A nanobody against a Chlorobiales peroxiredoxin

The target is a thioredoxin-dependent peroxiredoxin from Chlorobiales, a member of a family of peroxide-reducing enzymes. The binder is a nanobody of 126 residues. All structures and binding effects described here are computed, and none is measured.

Target sequence: MIEEGKIAPDFTLPDSTGKMVSLSEFKGRKVLLIFYPGDDTPVCTAQLCDYRNNVAAFTSRGITVIGISGDSPESHKQFAEKHKLPFLLLSDQERTVAKAYDALGFLGMAQRAYVLIDEQGLVLLSYSDFLPVTYQPMKDLLARIDAS

Starting nanobody: QVQLVESGGGLVQAGGSLRLSCAASGRTSIIAVTGWFRQAQGKEREFVATIQTYTGDTYYTNSVKGRFTISRDDATNTVYLQMNSLKPEDTAIYYCAASWVYDEEGVDKADEYDYWGQGTQVTVSS

Modelled complex:
Amino acid sequence: MIEEGKIAPDFTLPDSTGKMVSLSEFKGRKVLLIFYPGDDTPVCTAQLCDYRNNVAAFTSRGITVIGISGDSPESHKQFAEKHKLPFLLLSDQERTVAKAYDALGFLGMAQRAYVLIDEQGLVLLSYSDFLPVTYQPMKDLLARIDAS
Amino acid sequence: QVQLVESGGGLVQAGGSLRLSCAASGRTSIIAVTGWFRQAQGKEREFVATIQTYTGDTYYTNSVKGRFTISRDDATNTVYLQMNSLKPEDTAIYYCAASWVYDEEGVDKADEYDYWGQGTQVTVSS
Repeated sequence: MIEEGKIAPDFTLPDSTGKMVSLSEFKGRKVLLIFYPGDDTPVCTAQLCDYRNNVAAFTSRGITVIGISGDSPESHKQFAEKHKLPFLLLSDQERTVAKAYDALGFLGMAQRAYVLIDEQGLVLLSYSDFLPVTYQPMKDLLARIDAS
Repeated sequence: QVQLVESGGGLVQAGGSLRLSCAASGRTSIIAVTGWFRQAQGKEREFVATIQTYTGDTYYTNSVKGRFTISRDDATNTVYLQMNSLKPEDTAIYYCAASWVYDEEGVDKADEYDYWGQGTQVTVSS
């Protein structure tokens, strides 16, 4: 994982409609990047639905949540519509952003990872799940965010 | 920063239709929800309709359900309000509003919206 206290690497990725979105557009807000292995898998669905059900905890902390996976923009659109996910989902099909954040796991697949970026672009928290079948439940994620 | 520009207002007879447009520019990728509010002369600004960017979910105030339709064109960053079966009571300045965050409990509350347009007048004559 990239080092806490460093400037977060900028990137530009397509959203679910194919529109290009840059990390630098979010300066002035805290950003939580969630790297996840793939849309519509049981663990990723459970993770993002847990965060959807608790979205007020992010908004009360001034945090914008952005999901990043190797899935296509169309896959992200269907995933968000199906599960009513109120999050921006960005398509990293080439895995270049996952690589820049040290969020690549075995066989070049994206790890489940969490990167909190402050209003100025500094990394406050950088963490990855050890096991591919686990995720940080909302309560545990908030405890890490609050300690950072 | 986000700029919102409304258009499509005007004078229309009761029973008629208008389509309002809200064009967003600037840092539009941060917009999670877009809505319409209206303010009649001498009254408080009231919620009309909202659309969630990522889910496409829509919400309407009761007095416009079945008559008004909110929609979004992602390619142009434009949100529309199709207003059918207009009544004199719909006469107001209509404001486009947008927010960074989606909160289902706050979609109808003006203070939950960070960016506002200048407004467009809709006048429905009897």

Numbering runs sequentially along each chain and follows no antibody scheme. The site spans helices, strands and loops. At the outset, the binder's CDR1 lies against target K19, V21 and E25 to K27, its CDR2 against target K84 and P86 to L88, and its CDR3 against target R29, T59 and P86. Each step makes one or more replacements in the binder and is compared with the reference, the best design up to that point.

Step 1. Following T55->M in CDR2, the target is predicted to be bound worse than by the reference. Binder T55 rests against target K84, whereas the methionine variant cannot be placed reliably on the target. A long, flexible side chain may fit poorly beside this loop. The starting design remains the reference.

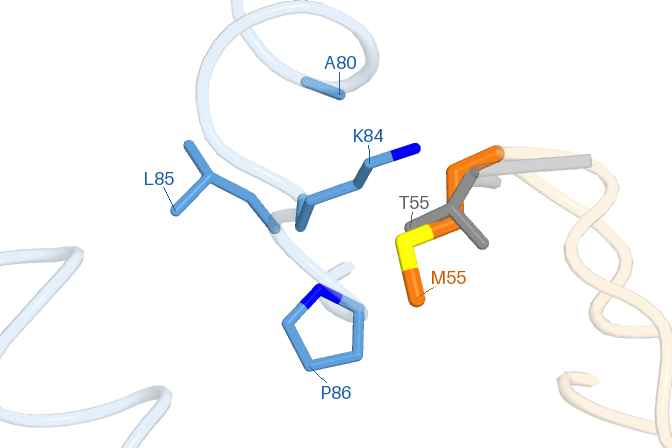
T55->M near target K84, L85 and P86, with the old side chain gray, the new one orange and target residues blue. Only one of the repeated predictions is pictured each time, with dashes for its possible hydrogen bonds; the description keeps to bonds found in a majority of the models.

Step 2. In a word, the prediction for T28->E in CDR1 together with T55->L is worse. The binder's T28 hydrogen-bonds to target K19, and its T55 meets target K84. Glutamate might in principle pair with K19, but no dependable binding arrangement emerges. Leucine again adds bulk at position 55, though either replacement could be responsible, and neither is kept.

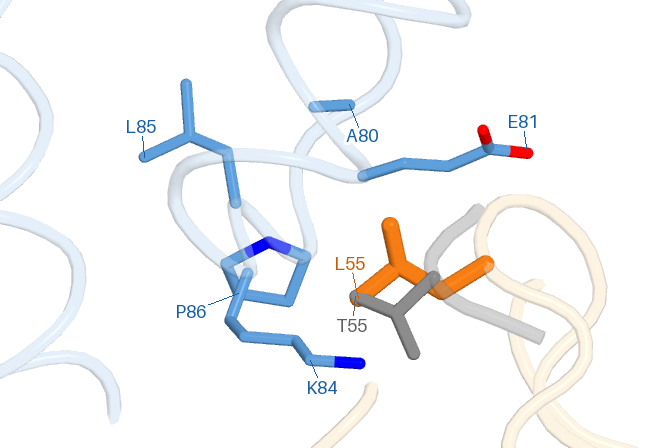
T55->L beside target A80, E81 and K84 to P86.

Step 3. What I30->K in CDR1 and Y102->E in CDR3 produce is weaker predicted binding. In the reference, binder I30 lies against target F26 and binder Y102 against target P86. The variant's position on the target is uncertain. Both replacements put a charge where there was a nonpolar contact, a plausible cost that cannot be divided between them. The reference stands.

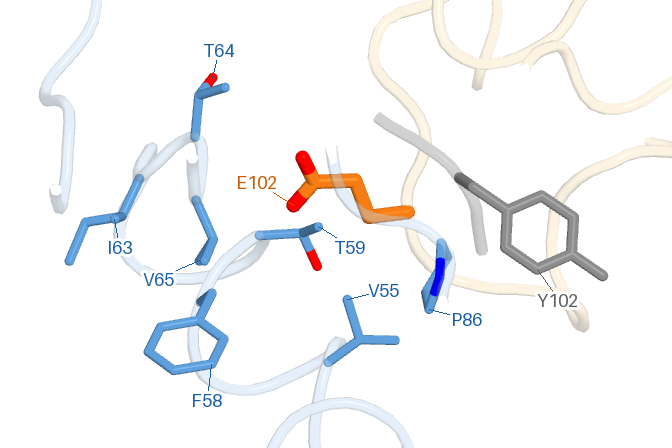
Y102->E near target F58, T59, V65 and P86, with the variant laid onto the earlier design's pose.

Step 4. When V101->L is introduced into CDR3, predicted binding improves. Valine touches target T59, and leucine keeps that contact while extending to target G62. Glycine has no side chain to cover its backbone, so the longer leucine probably gains by reaching that surface. This variant becomes the reference.

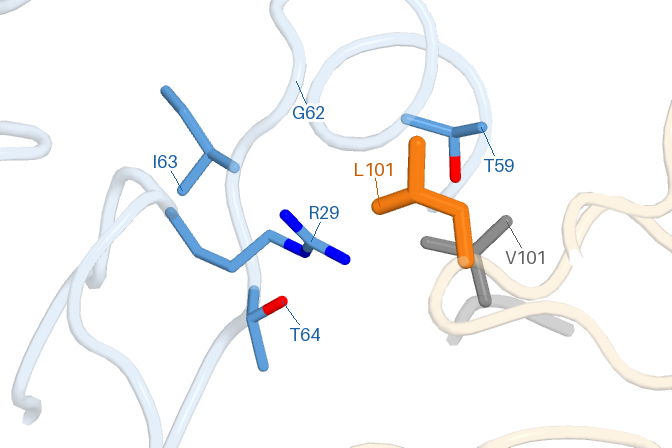
V101->L beside target T59 and G62.

Step 5. With Q52->N and T55->S in CDR2 and L101->V in CDR3, modelled engagement of the target stays about the same. Asparagine meets target P86 as glutamine does. Serine keeps threonine's contacts with target K84 and L85, and its backbone forms a hydrogen bond with that of L85. Valine retains target T59 but gives up G62. A gain in CDR2 may be offsetting a loss in CDR3. The reference is unchanged.

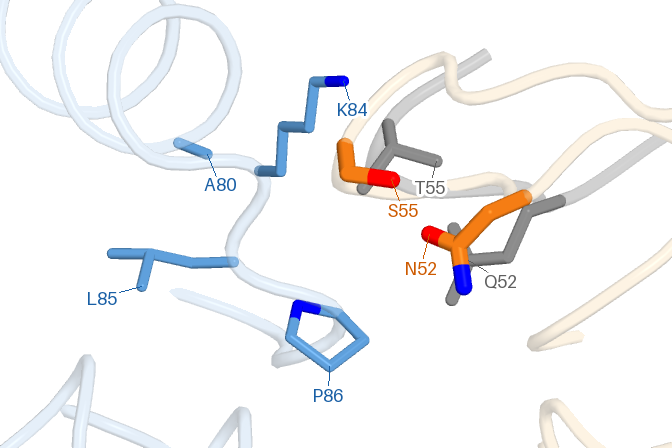
T55->S and Q52->N near target K84, L85 and P86.

Step 6. Following T55->G and W100->H, the target is expected to be bound better than by the reference. Where threonine lies against target K84 and L85, glycine only grazes them, along with A80 and E81. In CDR3, histidine keeps tryptophan's contact with target R29 and adds a hydrogen bond to it. Binder Y54 leaves target P86 and hydrogen-bonds to D15, and binder D103 reaches target A56. The binder's N77 loses its bond to target K19, and its L101 leaves target G62. Removing a side chain may let CDR2 settle differently, but the new bond to R29 could matter too. Both replacements are carried forward.

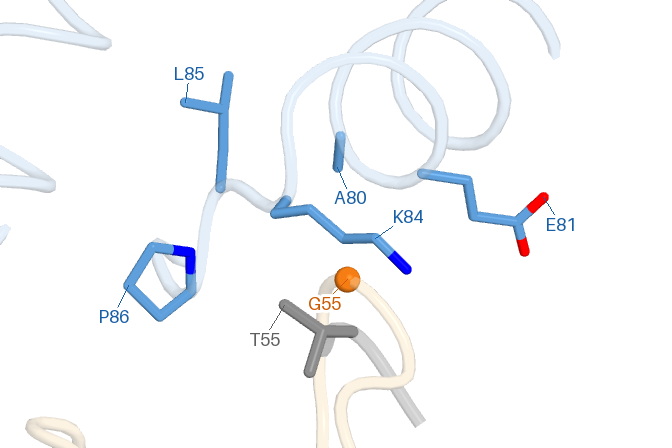
T55->G beside target A80, E81 and K84 to P86.

Step 7. The one-word forecast for S29->N in CDR1 with Y115->V in CDR3 is worse. Asparagine preserves serine's hydrogen bond to target E25, adds one to the backbone of M20 and touches V21. Valine, however, loses the bond that binder Y115 makes to target R29. Binder R72 also comes close to the like-charged target K19, and binder D103 leaves target A56. These costs may outweigh the gains, which include binder N77 and L101 recovering their earlier contacts. Neither replacement is retained.

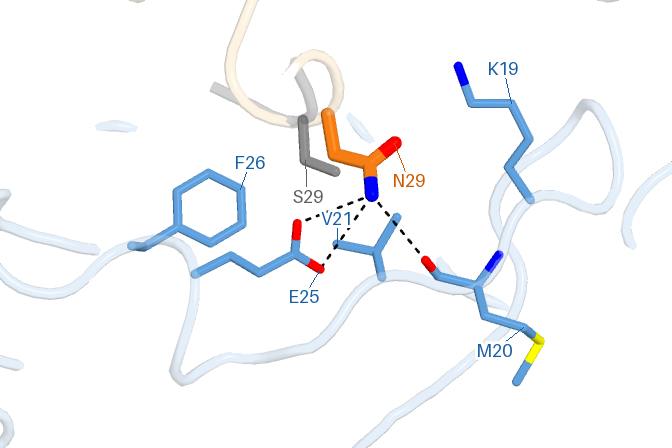
S29->N among target K19, M20, V21, E25 and F26.

Step 8. What S29->I, Q52->M and G55->H produce is much weaker predicted binding. In the reference, binder S29 hydrogen-bonds to target E25, while binder Q52 and G55 skim target P86 and the residues before it. The variant has no trustworthy placement. Isoleucine cannot make serine's side-chain bond, and histidine returns bulk to position 55, but no single cause is isolated. The reference stays.

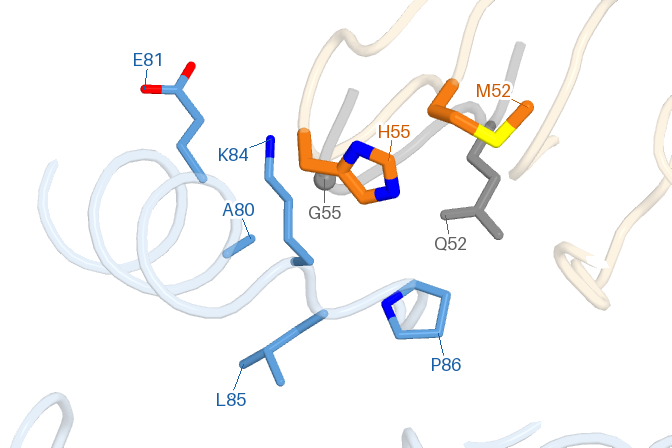
G55->H and Q52->M near target E81 and K84 to P86.

Step 9. When V33->T in CDR1 and D57->S in CDR2 are introduced, computed binding improves. Position 33 has no lasting contact with the target in either form. Binder D57 makes a salt bridge with target K84, which serine only brushes, so that bridge appears dispensable. In CDR3, E104 now meets target N53 and N54 and hydrogen-bonds to the backbone of V55. Binder D103 leaves target A56, and binder Y54 no longer lies against target D15. The benefit may come indirectly through this rearrangement. Both replacements enter the reference.

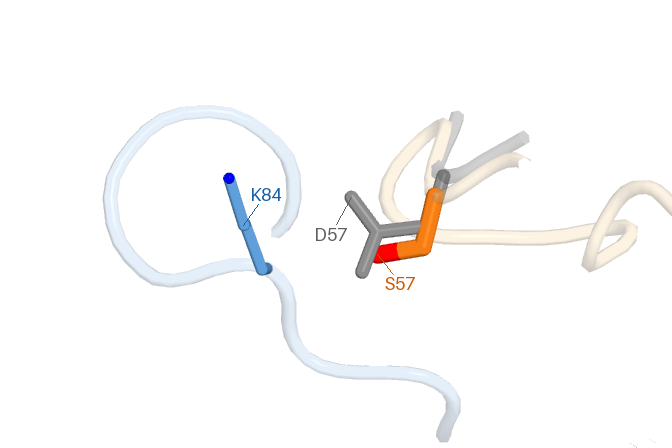
D57->S beside target K84.

Step 10. With H100->W, D108->S and D111->S, all in CDR3, modelled engagement of the target strengthens. The restored tryptophan gives up histidine's hydrogen bond to target R29 but spreads its larger ring system over R29 and G62. Binder S29 gains contact with target F26 and loses a hydrogen bond to K19. Positions 108 and 111 have no persistent target contact before or after. Broader coverage at position 100 and the removal of negative charge are both possible explanations. All three replacements are kept.

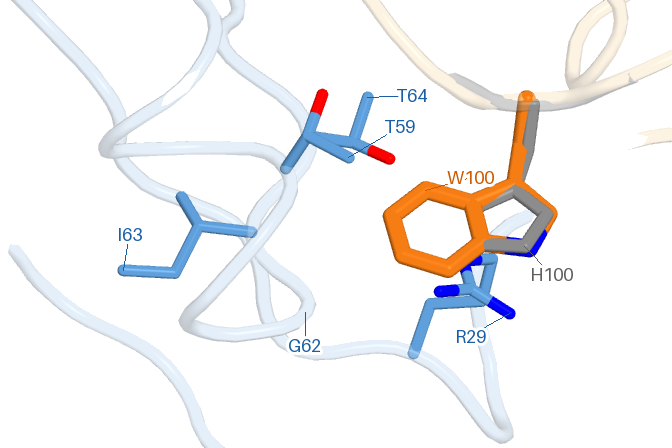
H100->W near target R29, T59 and G62.

Step 11. Following R27->K, T28->E and W100->Q, the target is predicted to be bound far worse than by the reference. Binder R27 hydrogen-bonds to the backbone of target E25 and K27, binder T28 bonds to target K19, and binder W100 covers target R29 and G62. How the variant would dock is unclear. Lysine keeps the charge but lacks arginine's broad array of hydrogen-bond donors, and glutamine lacks an aromatic face. Disturbing CDR1 and CDR3 together may remove too much support. The reference holds.

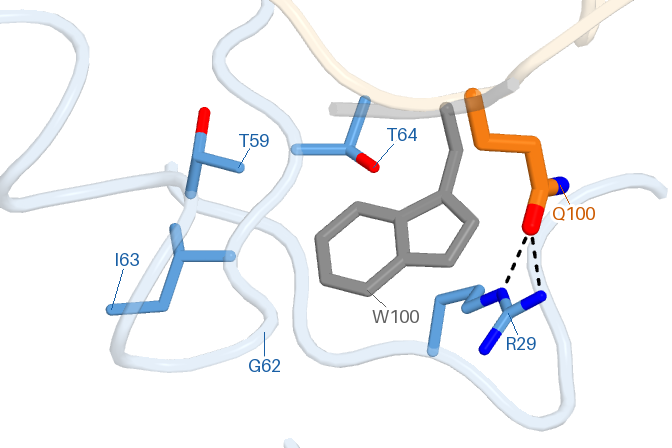
W100->Q near target R29, T59 and G62.

Step 12. Summed up briefly, the prediction for Y102->R with E104->I is far worse. By now, binder Y102 sits among target V55, F58, P86 and F87, bonding through its backbone to T59 and through its side chain to the backbone of V65. Arginine engages only P86, with a hydrogen bond to its backbone. Binder E104 lies along target N54 to A56 and bonds to the backbone of V55 and A56, whereas isoleucine makes no lasting contact. Some CDR1 contacts also lapse. The pair seems to reverse what is needed, putting charge at a largely nonpolar pocket and hydrocarbon at backbone hydrogen-bond donors. Both are dropped.

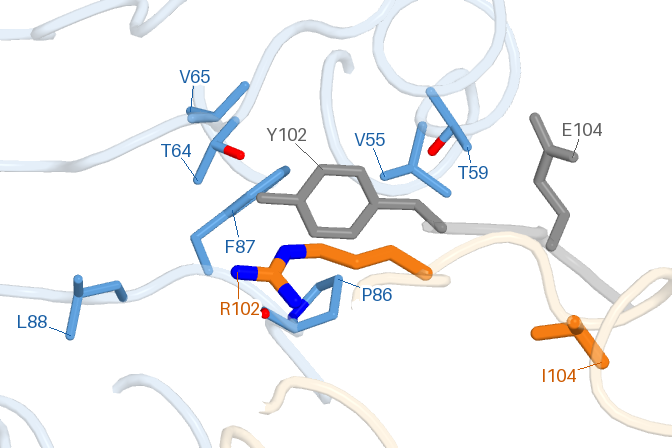
Y102->R and E104->I with target V55, T59, V65, P86 and F87.

Step 13. What S99->G and L101->K produce in CDR3 is much tighter predicted binding. Position 99 stays out of steady contact, lysine rests against target T59 just as leucine does, and binder W100 newly reaches T59 as well. These small contact changes do not explain so large a gain. Glycine may permit a more favorable loop shape, and lysine can offer a nonpolar stem while its charge stays in water, but their effects are not separated. This variant becomes the reference.

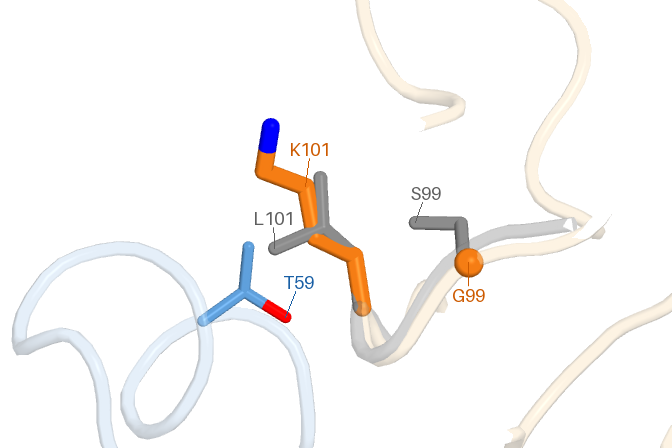
L101->K and S99->G, shown with target T59.

Step 14. When Y54->N is introduced into CDR2, predicted binding weakens. Tyrosine lies against target F87 and L88, while the smaller asparagine meets P86 and F87. Binder G55 gains a backbone hydrogen bond with target L85, but binder Y102 loses target F58 and T64 and its bond to T59. This lone replacement suggests that the ring at position 54 both covers nonpolar surface and helps keep CDR3 seated. Y54 stays.

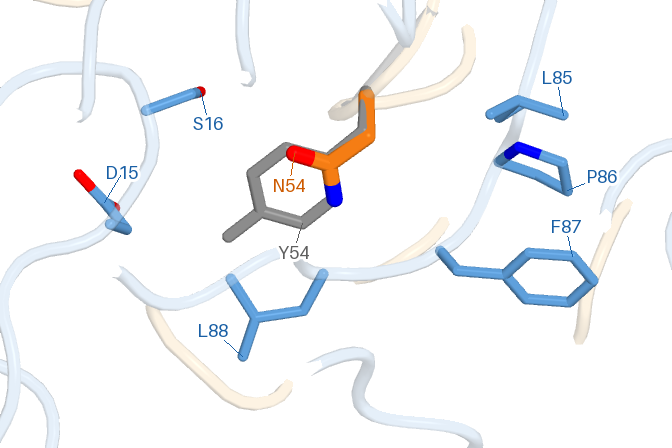
Y54->N near target P86, F87 and L88.

Step 15. With K101->T, Y102->W and Y115->W, modelled engagement of the target falls sharply. Threonine still touches target T59. Tryptophan at 102, however, keeps only target P86 from tyrosine's extensive contacts, and binder E104 loses target N54 and V55. At 115, tryptophan just brushes target R29, which the tyrosine no longer contacts steadily. A larger ring without a hydroxyl probably suits the pocket at 102 poorly, though the other replacements may contribute. None is adopted.

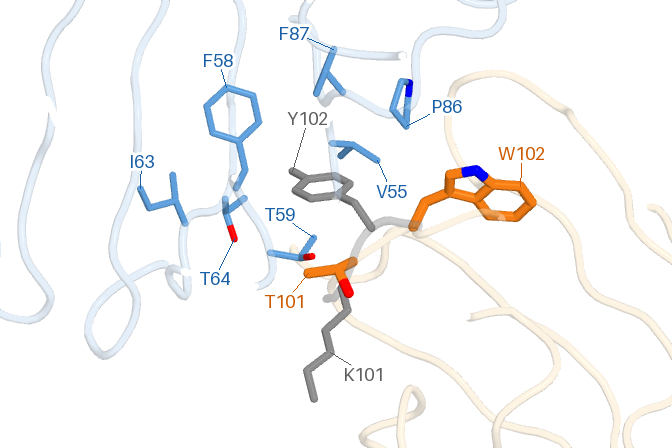
Y102->W and K101->T near target V55, F58, T59, P86 and F87.

Step 16. Following K101->Q and Y115->W, the target is expected to be bound far worse than by the reference. Lysine's contact with target T59 gives way to glancing contacts with F58, T59 and I63, and tryptophan again only brushes target R29. Binder Y54 regains target D15, but binder Y102 loses target F58 and T64 and its bond to T59. The tyrosine can thus be disturbed without being replaced. This step and the previous one both remove K101 and add W115, so either change could be the cause. The reference is unchanged.

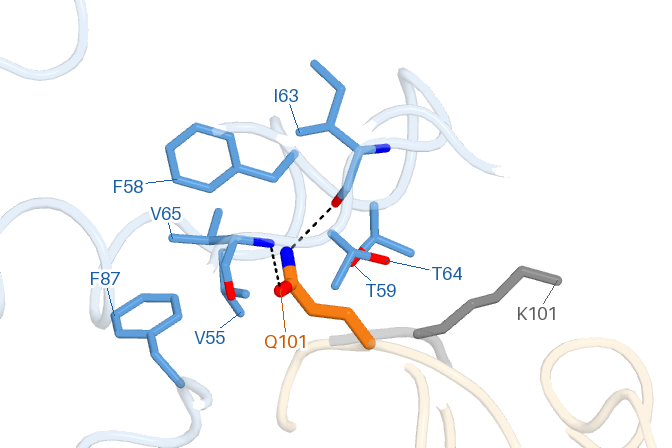
K101->Q near target F58, T59 and I63.

The best design is the one from step 13. It is predicted to bind far better than the start, and its interface is modelled with confidence. It carries V33->T, T55->G, D57->S, S99->G, V101->K, D108->S and D111->S, with position 100 back at its original tryptophan.

Final nanobody: QVQLVESGGGLVQAGGSLRLSCAASGRTSIIATTGWFRQAQGKEREFVATIQTYGGSTYYTNSVKGRFTISRDDATNTVYLQMNSLKPEDTAIYYCAAGWKYDEEGVSKASEYDYWGQGTQVTVSS

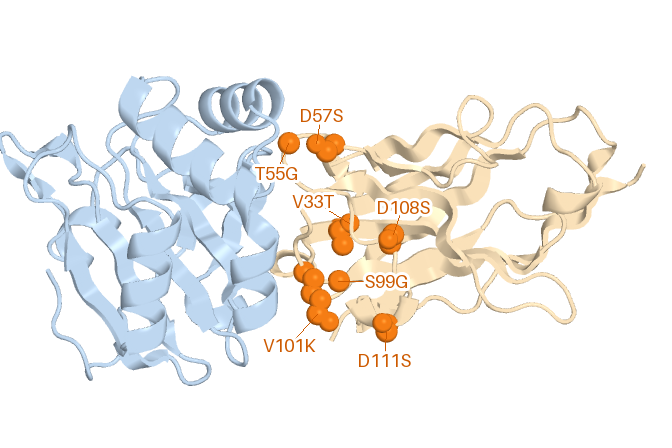
The final complex, with the target pale blue, the binder pale orange and the side chains that differ from the start as orange spheres.

For this target, the predictions favor an interface centered on CDR3. Binder position 102 suits tyrosine, with its ring among target V55, F58, T64, P86 and F87 and a hydrogen bond to the backbone of V65. Position 104 suits an acceptor such as glutamate for the backbone of target V55 and A56. Tryptophan at 100 covers target R29, T59 and G62, and lysine at 101 is favored in company with glycine at 99.

In CDR2, the predictions favor tyrosine at 54 against target F87 and L88 and a small residue at 55, with no need for a salt bridge from 57 to target K84. In CDR1, they favor keeping R27, T28 and S29 as hydrogen-bond partners for target K19, E25 and K27, and the nonpolar I30 against target F26. They disfavor bulk at 55, charge or a larger ring at 102, and loss of the ring at 54 or the acceptor at 104. Much of this rests on replacements made together, so the preferences are firmer for the combinations than for any one position.